# Fitting a nanobody to a patch of aromatic and polar residues

Exposed aromatic rings pose a chemical problem when polar and charged groups lie beside them: a binder has to cover the rings while compensating for any water it strips from their neighbours. Such a site lies on the helices and loops of this target, a DUF7674 domain-containing protein from Chitinophaga.

Target sequence: MINQYEVPALIEDTVPVLRKALHQFPAVFHIYETVTCLSNYTLQQLRERHYSRAMPCLQLAGRLYERGNAVVKSAIEAHFLPALSAIPVADAVNRIKLYSLIPASLYNQFIQQQLSGHTQINPQ

Starting nanobody: QLQLVESGGGLVQAGGSLRLSCTASGSTYTAGWFRQGPGKEREFVAVIESISGITYYVDSVKGRFTISRDNAKNTLYLQMNSLKSEDTAVYYCAAQPNPNSYTAYWGKGTRVTVSS

The two are predicted to dock like this:
Amino acid sequence: MINQYEVPALIEDTVPVLRKALHQFPAVFHIYETVTCLSNYTLQQLRERHYSRAMPCLQLAGRLYERGNAVVKSAIEAHFLPALSAIPVADAVNRIKLYSLIPASLYNQFIQQQLSGHTQINPQ
Amino acid sequence: QLQLVESGGGLVQAGGSLRLSCTASGSTYTAGWFRQGPGKEREFVAVIESISGITYYVDSVKGRFTISRDNAKNTLYLQMNSLKSEDTAVYYCAAQPNPNSYTAYWGKGTRVTVSS
Repeated sequence: MINQYEVPALIEDTVPVLRKALHQFPAVFHIYETVTCLSNYTLQQLRERHYSRAMPCLQLAGRLYERGNAVVKSAIEAHFLPALSAIPVADAVNRIKLYSLIPASLYNQFIQQQLSGHTQINPQ
Repeated sequence: QLQLVESGGGLVQAGGSLRLSCTASGSTYTAGWFRQGPGKEREFVAVIESISGITYYVDSVKGRFTISRDNAKNTLYLQMNSLKSEDTAVYYCAAQPNPNSYTAYWGKGTRVTVSS
């Protein structure tokens, strides 16, 4: 299983551009903030329709969810998946593309979060 | 301000043992060992949590390395047994002074070289 202390290095290996952001705080001791860095970057790439940059981030989150310990799984559920709901409902092309990119390991949890009544104010 | 000083690195033959020490200038909450091998990114090796005493290891060292601490001496240890050439790295001690700190402190590192 992947533990929370391994996660910053896995993010830096997969998404080198985040290295500087992860070094601005003690990421190795702060799993939720570490996952938030990944989710913010992923959301930014999806909003800008940079799907080739978003895909490795989504795949990494899927691997962390599948192979992570309870702490890592909880961080993905609490800090990664909710960020994906910030894609506007009205941006149907972007949401369809997101659905096509979501890894299988995350799919059921992502759909459950969409269905559980976590309604967001539609951002413009 | 927390200061961390590592010691115990050196040259050792494969299959040998070393014990690393990290002395802190004050108490720590979560502390651990990280390493950076040649041409590689810094990676997690072992962490011990202060209150729970729970230990974590990267899979490649599990069963060979043991992290421990002596709170009376503010000292963190890494016992490294059955060393392999892939364990060659600069080893860094890192510590968090309290659970809510946005500051972590790092030592300057101690070099471990494992010869075949």

All structures and binding effects here come from computation rather than laboratory measurement. Residues are numbered sequentially along each chain, without an antibody numbering scheme, and CDR1 to CDR3 are the nanobody's variable loops. Every swap is in the binder, and each variant is made from, and compared with, the best design so far.

## CDR2 and the far end of CDR3

Problem: What happens with isoleucine in place of Glu49?

Solution: Computed binding goes down sharply. Glu49, in CDR2, hydrogen-bonds to the target's Tyr5, which an isoleucine side chain cannot do. The variant has no reliably modelled pose, so blaming the lost bond is an inference.

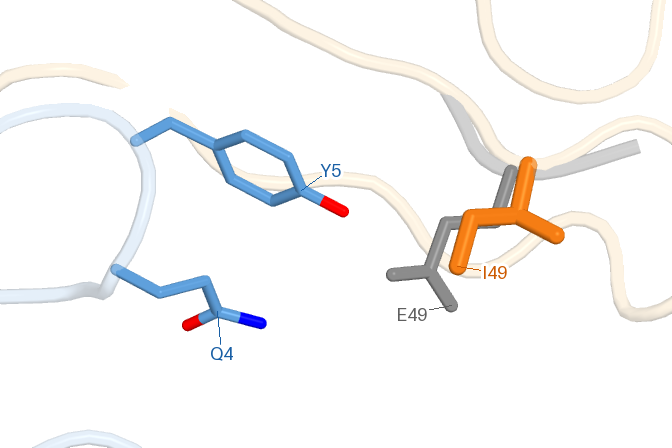
Isoleucine (orange) in place of Glu49 (gray), overlaid on the earlier pose, with target Gln4 and Tyr5 (blue). The close-ups each come from a single predicted structure, whose polar contacts are dashed; the text goes by what most predictions agree on, which may be fewer bonds.

Problem: How does valine fare in place of Tyr102?

Solution: Predicted affinity hardly changes, and the swap is not kept. This CDR3 tyrosine rests against the target's His30 and Glu33, whereas valine only grazes Phe25 and Pro26. The ring's packing appears dispensable.

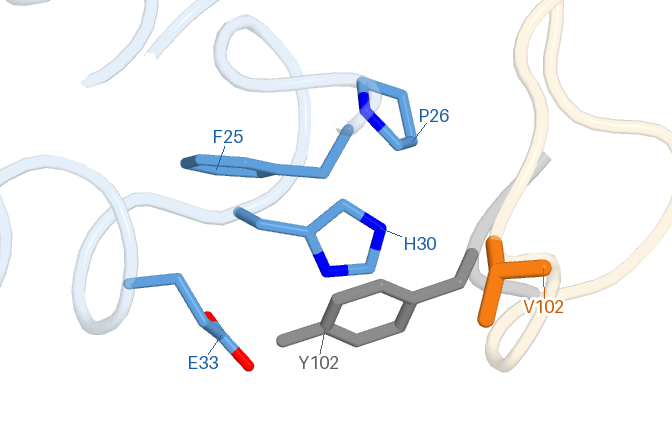
Valine in place of Tyr102, with target Phe25, Pro26, His30 and Glu33.

Problem: What about leucine in place of Val47 together with arginine in place of Glu49?

Solution: The pair is predicted to bind far more weakly. Both original residues meet the target's Tyr5, valine by packing and glutamate by hydrogen bonding, and no dependable pose emerges with their replacements. Added bulk, reversed charge or both could be responsible.

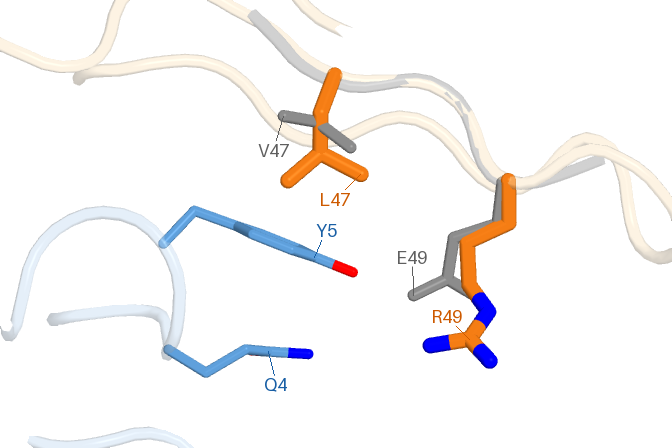
Leucine in place of Val47 and arginine in place of Glu49, overlaid on the earlier pose, with target Gln4 and Tyr5.

## Around the target's Phe29 and Tyr5

Problem: What does phenylalanine do in place of Gln96?

Solution: Predicted affinity decreases steeply. Gln96, in CDR3, lies against Phe29 on a target helix. Two aromatic rings can pack well, but this variant cannot be placed with confidence, perhaps because a rigid ring does not fit where the flexible glutamine does.

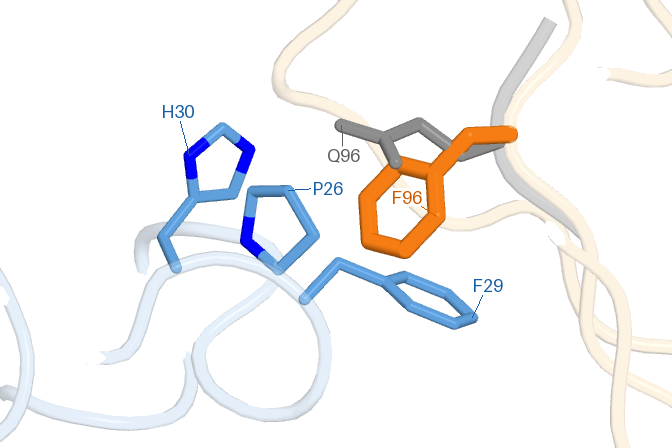
Phenylalanine in place of Gln96, overlaid on the earlier pose, with target Pro26, Phe29 and His30.

Problem: What is the effect of alanine in place of Glu49?

Solution: It is expected to hurt greatly. Alanine's side chain cannot hydrogen-bond to the target's Tyr5, and the pose becomes uncertain. Since a small replacement suffers as isoleucine does, loss of the carboxylate is a likelier cause than crowding.

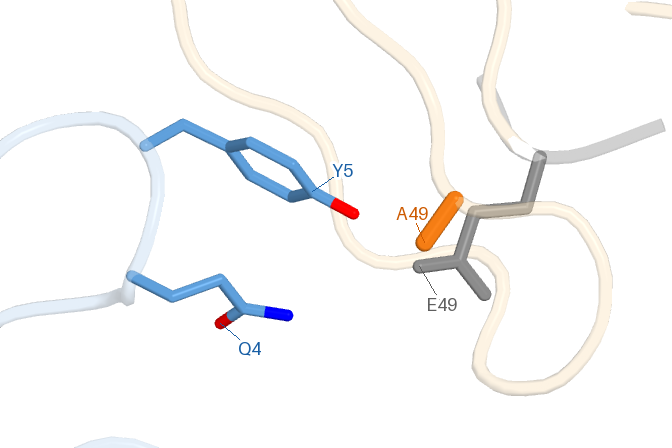
Alanine in place of Glu49, with target Gln4 and Tyr5.

Problem: How does the design respond to valine in place of Ala94?

Solution: Computed binding goes down. Ala94, at the base of CDR3, touches the target's Phe29, while the valine variant has no trustworthy pose. There may be too little room for two more methyl groups.

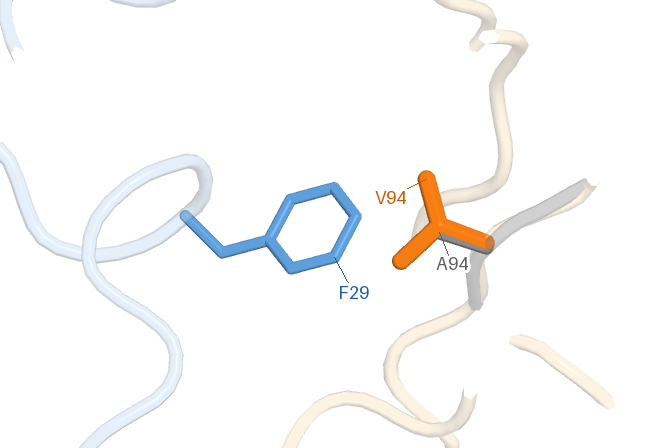
Valine in place of Ala94, overlaid on the earlier pose, with target Phe29.

Problem: What follows from lysine in place of Tyr56?

Solution: The variant is predicted to bind much more weakly. Tyr56, on the strand leaving the CDR2 loop, covers the target's Asn3 and Tyr5. Lysine leaves the binding geometry unresolved, and a flexible, charged chain is probably a poor substitute for that flat surface.

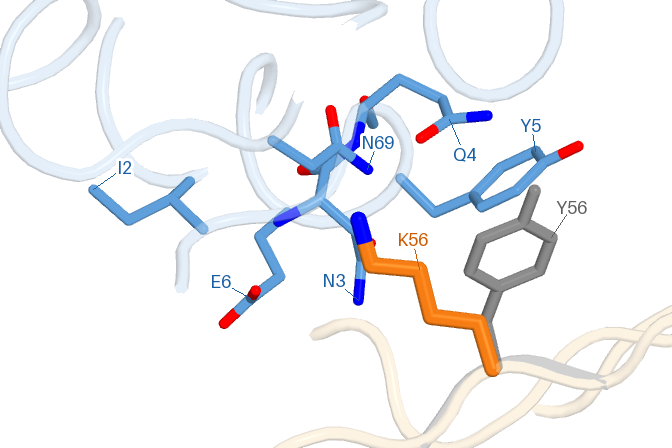
Lysine in place of Tyr56, overlaid on the earlier pose, with target Ile2, Asn3, Gln4, Tyr5, Glu6 and Asn69.

Problem: What comes of isoleucine in place of Thr30 plus leucine in place of Gln96?

Solution: Predicted affinity increases greatly, and both swaps are carried forward in the new best design so far. The partners stay the same: position 30, in CDR1, meets the target's Tyr5 and Phe29, and position 96 meets Phe29. Hydrocarbon side chains plausibly cover these rings better and avoid burying polar groups, although neither swap can be credited separately.

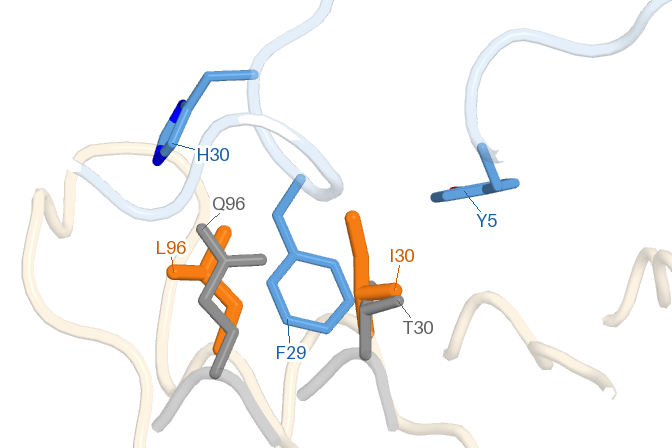
Isoleucine in place of Thr30 and leucine in place of Gln96, with target Tyr5, Phe29 and His30.

## Across the three binding loops

Problem: On this background, what does leucine do in place of Glu49?

Solution: Computed binding drops a long way. Glu49 now hydrogen-bonds to both Gln4 and Tyr5 of the target. Leucine is similar in size but has no polar tip, and it yields no convincing pose, which again suggests that those bonds matter.

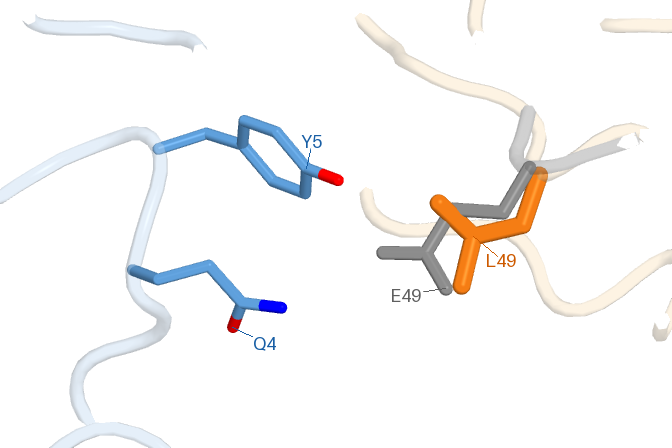
Leucine in place of Glu49, overlaid on the earlier pose, with target Gln4 and Tyr5.

Problem: How does tyrosine fare in place of Val47?

Solution: This swap is expected to hurt badly. The compact valine sits against the target's Tyr5, and with tyrosine the complex is no longer modelled reliably. A ring may overfill the space between the proteins.

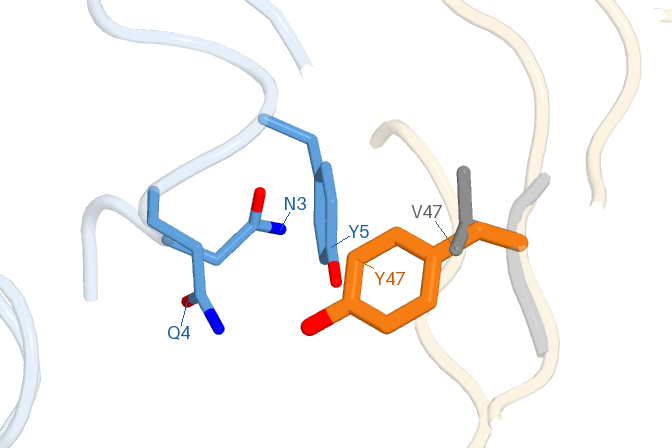
Tyrosine in place of Val47, overlaid on the earlier pose, with target Asn3, Gln4 and Tyr5.

Problem: What happens with glycine in place of both Thr103 and Ala104?

Solution: Predicted affinity decreases. Late in CDR3, Ala104 nestles against the target's Pro26 and Phe29, which Gly104 only brushes, while position 103 makes glancing contact either way. Elsewhere, binder Glu41 and Trp106 gain packing with target Arg19 and Val28, respectively. However, binder Phe34 and Tyr56 lose theirs with target Phe29 and Gln4, and binder Ser101 loses its backbone hydrogen bond to target His30. A missing methyl group or a floppier loop could underlie the shift.

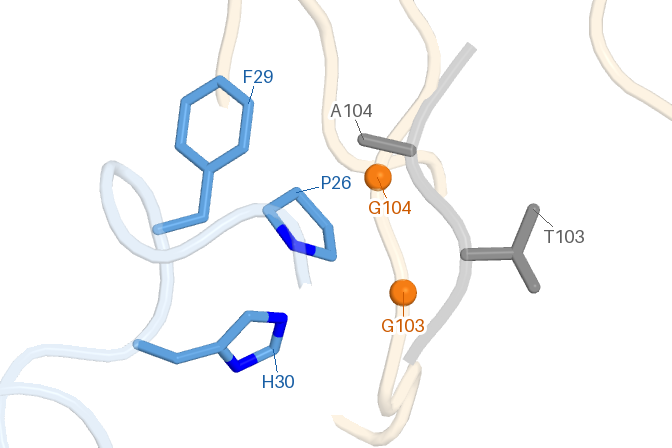
Glycine in place of Thr103 and Ala104, with target Pro26, Phe29 and His30.

Problem: What is the effect of valine in place of Ile30?

Solution: The variant is predicted to bind far more weakly. Isoleucine spans the target's Tyr5 and Phe29, whereas valine, one carbon shorter, reaches only Phe29 in this model. Losing the Tyr5 contact is a plausible cause.

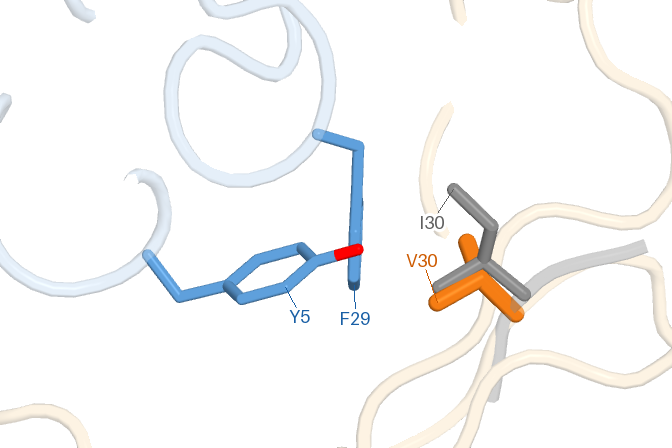
Valine in place of Ile30, with target Tyr5 and Phe29.

Problem: What if valine in place of Ile30 comes with arginine in place of Tyr102?

Solution: Computed binding goes down steeply. Beforehand, Ile30 touches both target rings and Tyr102 hydrogen-bonds to the target's Glu33; afterwards, the pose is too uncertain to read. Valine alone causes a large predicted loss, so this result says little about arginine.

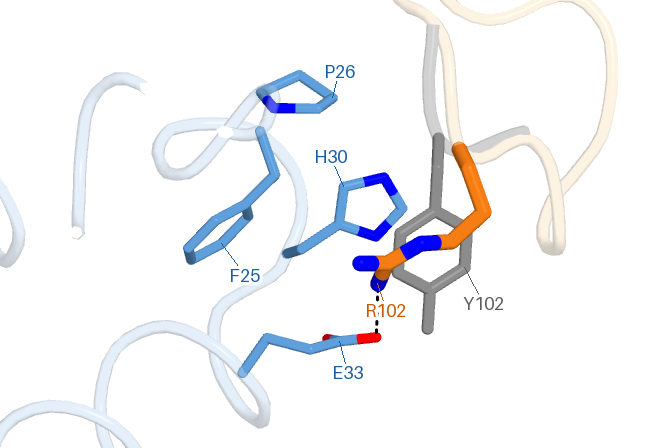
Arginine in place of Tyr102, with target Phe25, Pro26, His30 and Glu33.

Problem: What does tryptophan do in place of Val47?

Solution: Predicted affinity decreases sharply. Valine's fit against the target's Tyr5 gives way to an unsettled pose. Together with the tyrosine result, this suggests that the position lacks room for large aromatic side chains.

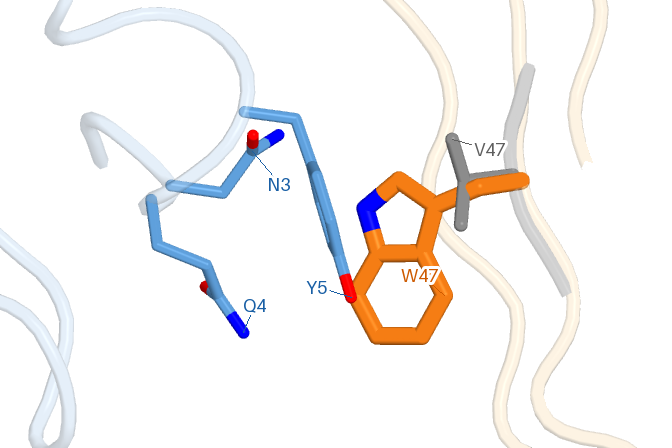
Tryptophan in place of Val47, overlaid on the earlier pose, with target Asn3, Gln4 and Tyr5.

Problem: How does valine in place of Ile30 combine with phenylalanine in place of Tyr56?

Solution: Computed binding stays about level, and neither swap is kept. Phe56 covers the target's Asn3, Gln4 and Tyr5 as tyrosine does, so that packing does not need the hydroxyl. Here Val30 reaches both Tyr5 and Phe29. Phenylalanine seems to offset valine's cost, possibly by letting the proteins settle differently around Tyr5.

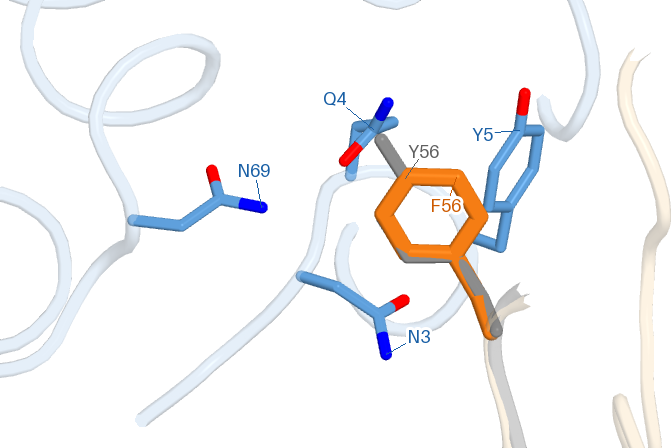
Phenylalanine in place of Tyr56, with target Asn3, Gln4, Tyr5 and Asn69.

## Along CDR3

Problem: What happens with arginine in place of Tyr102 on its own?

Solution: The variant is predicted to bind more tightly and becomes the best design so far. Tyrosine's hydrogen bond to the target's Glu33 is replaced by a salt bridge, and arginine also leans against the target's Phe25. Its positive tip and long stem appear well suited to an acid beside an aromatic ring.

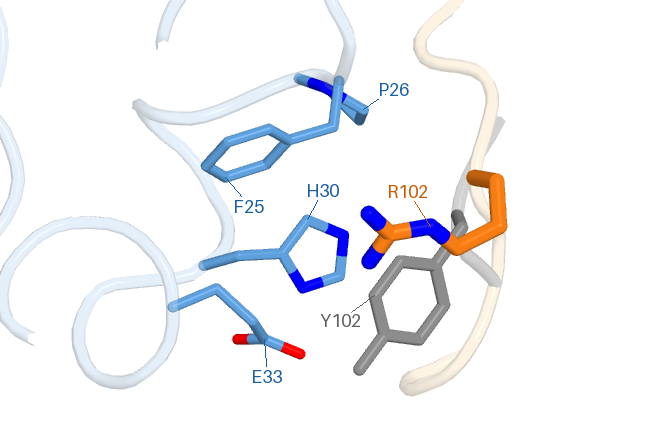
Arginine in place of Tyr102, with target Phe25, Pro26, His30 and Glu33.

Problem: What about arginine in place of Ala95 along with threonine in place of Arg102?

Solution: The pair is expected to hurt severely. Ala95 only skims the target's Phe29, while Arg102 engages Phe25 and Glu33, and the variant cannot be positioned reliably. Threonine cannot form the salt bridge, and arginine may crowd the base of the loop, but their effects are not separable.

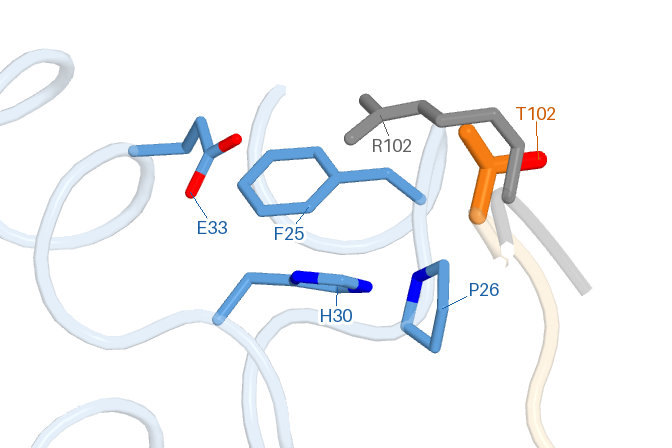
Threonine in place of Arg102, overlaid on the earlier pose, with target Phe25, Pro26, His30 and Glu33.

Problem: How does alanine fare in place of Asn98?

Solution: Computed binding goes down, so asparagine stays. Neither residue touches the target consistently, and direct contacts do not explain the result. Binder Leu96 gains contact with target His30 while binder Arg102 loses its packing with target Phe25, which may reflect a change in loop shape.

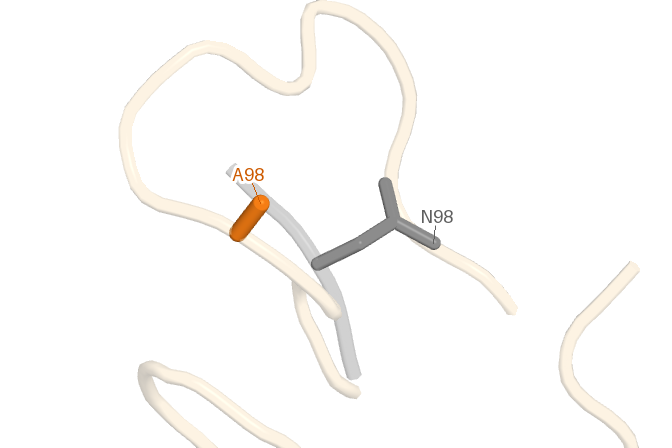
Alanine in place of Asn98, with no target residue near enough to draw.

## The whole interface

The best design overall carries isoleucine in place of Thr30, leucine in place of Gln96 and arginine in place of Tyr102. It is predicted to bind far more tightly than the starting nanobody, with moderate confidence in the modelled interface.

Final sequence: QLQLVESGGGLVQAGGSLRLSCTASGSTYIAGWFRQGPGKEREFVAVIESISGITYYVDSVKGRFTISRDNAKNTLYLQMNSLKSEDTAVYYCAALPNPNSRTAYWGKGTRVTVSS

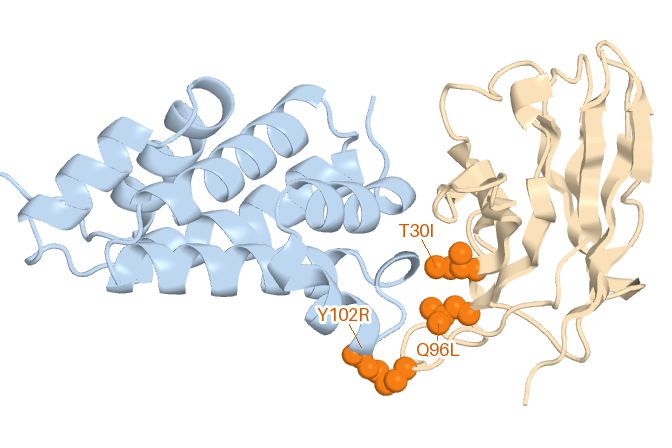
The final complex, with the target pale blue, the binder pale orange and the side chains that differ from the start as orange spheres.

The predictions favor close-fitting nonpolar cover for the target's Tyr5 and Phe29. On the binder, Ile30 spans both rings, Leu96 and the small Ala94 and Ala104 surround Phe29, and compact Val47 and an aromatic ring at position 56 meet Tyr5. The framework residues Phe34 and Phe44 add packing, though no swap tests them.

Beside the rings, the predictions favor matched polar partners: glutamate at binder position 49 to hydrogen-bond with target Gln4 and Tyr5, and arginine at 102 to pair with target Glu33.

They disfavor nonpolar residues at binder position 49, aromatic rings at 47 or 96, valine at 94 and lysine at 56. Valine at 30 is tolerated only alongside Phe56 among these variants. They also favor keeping Asn98 and avoiding paired glycines at 103 and 104, probably to preserve the shape in which CDR3 meets the target.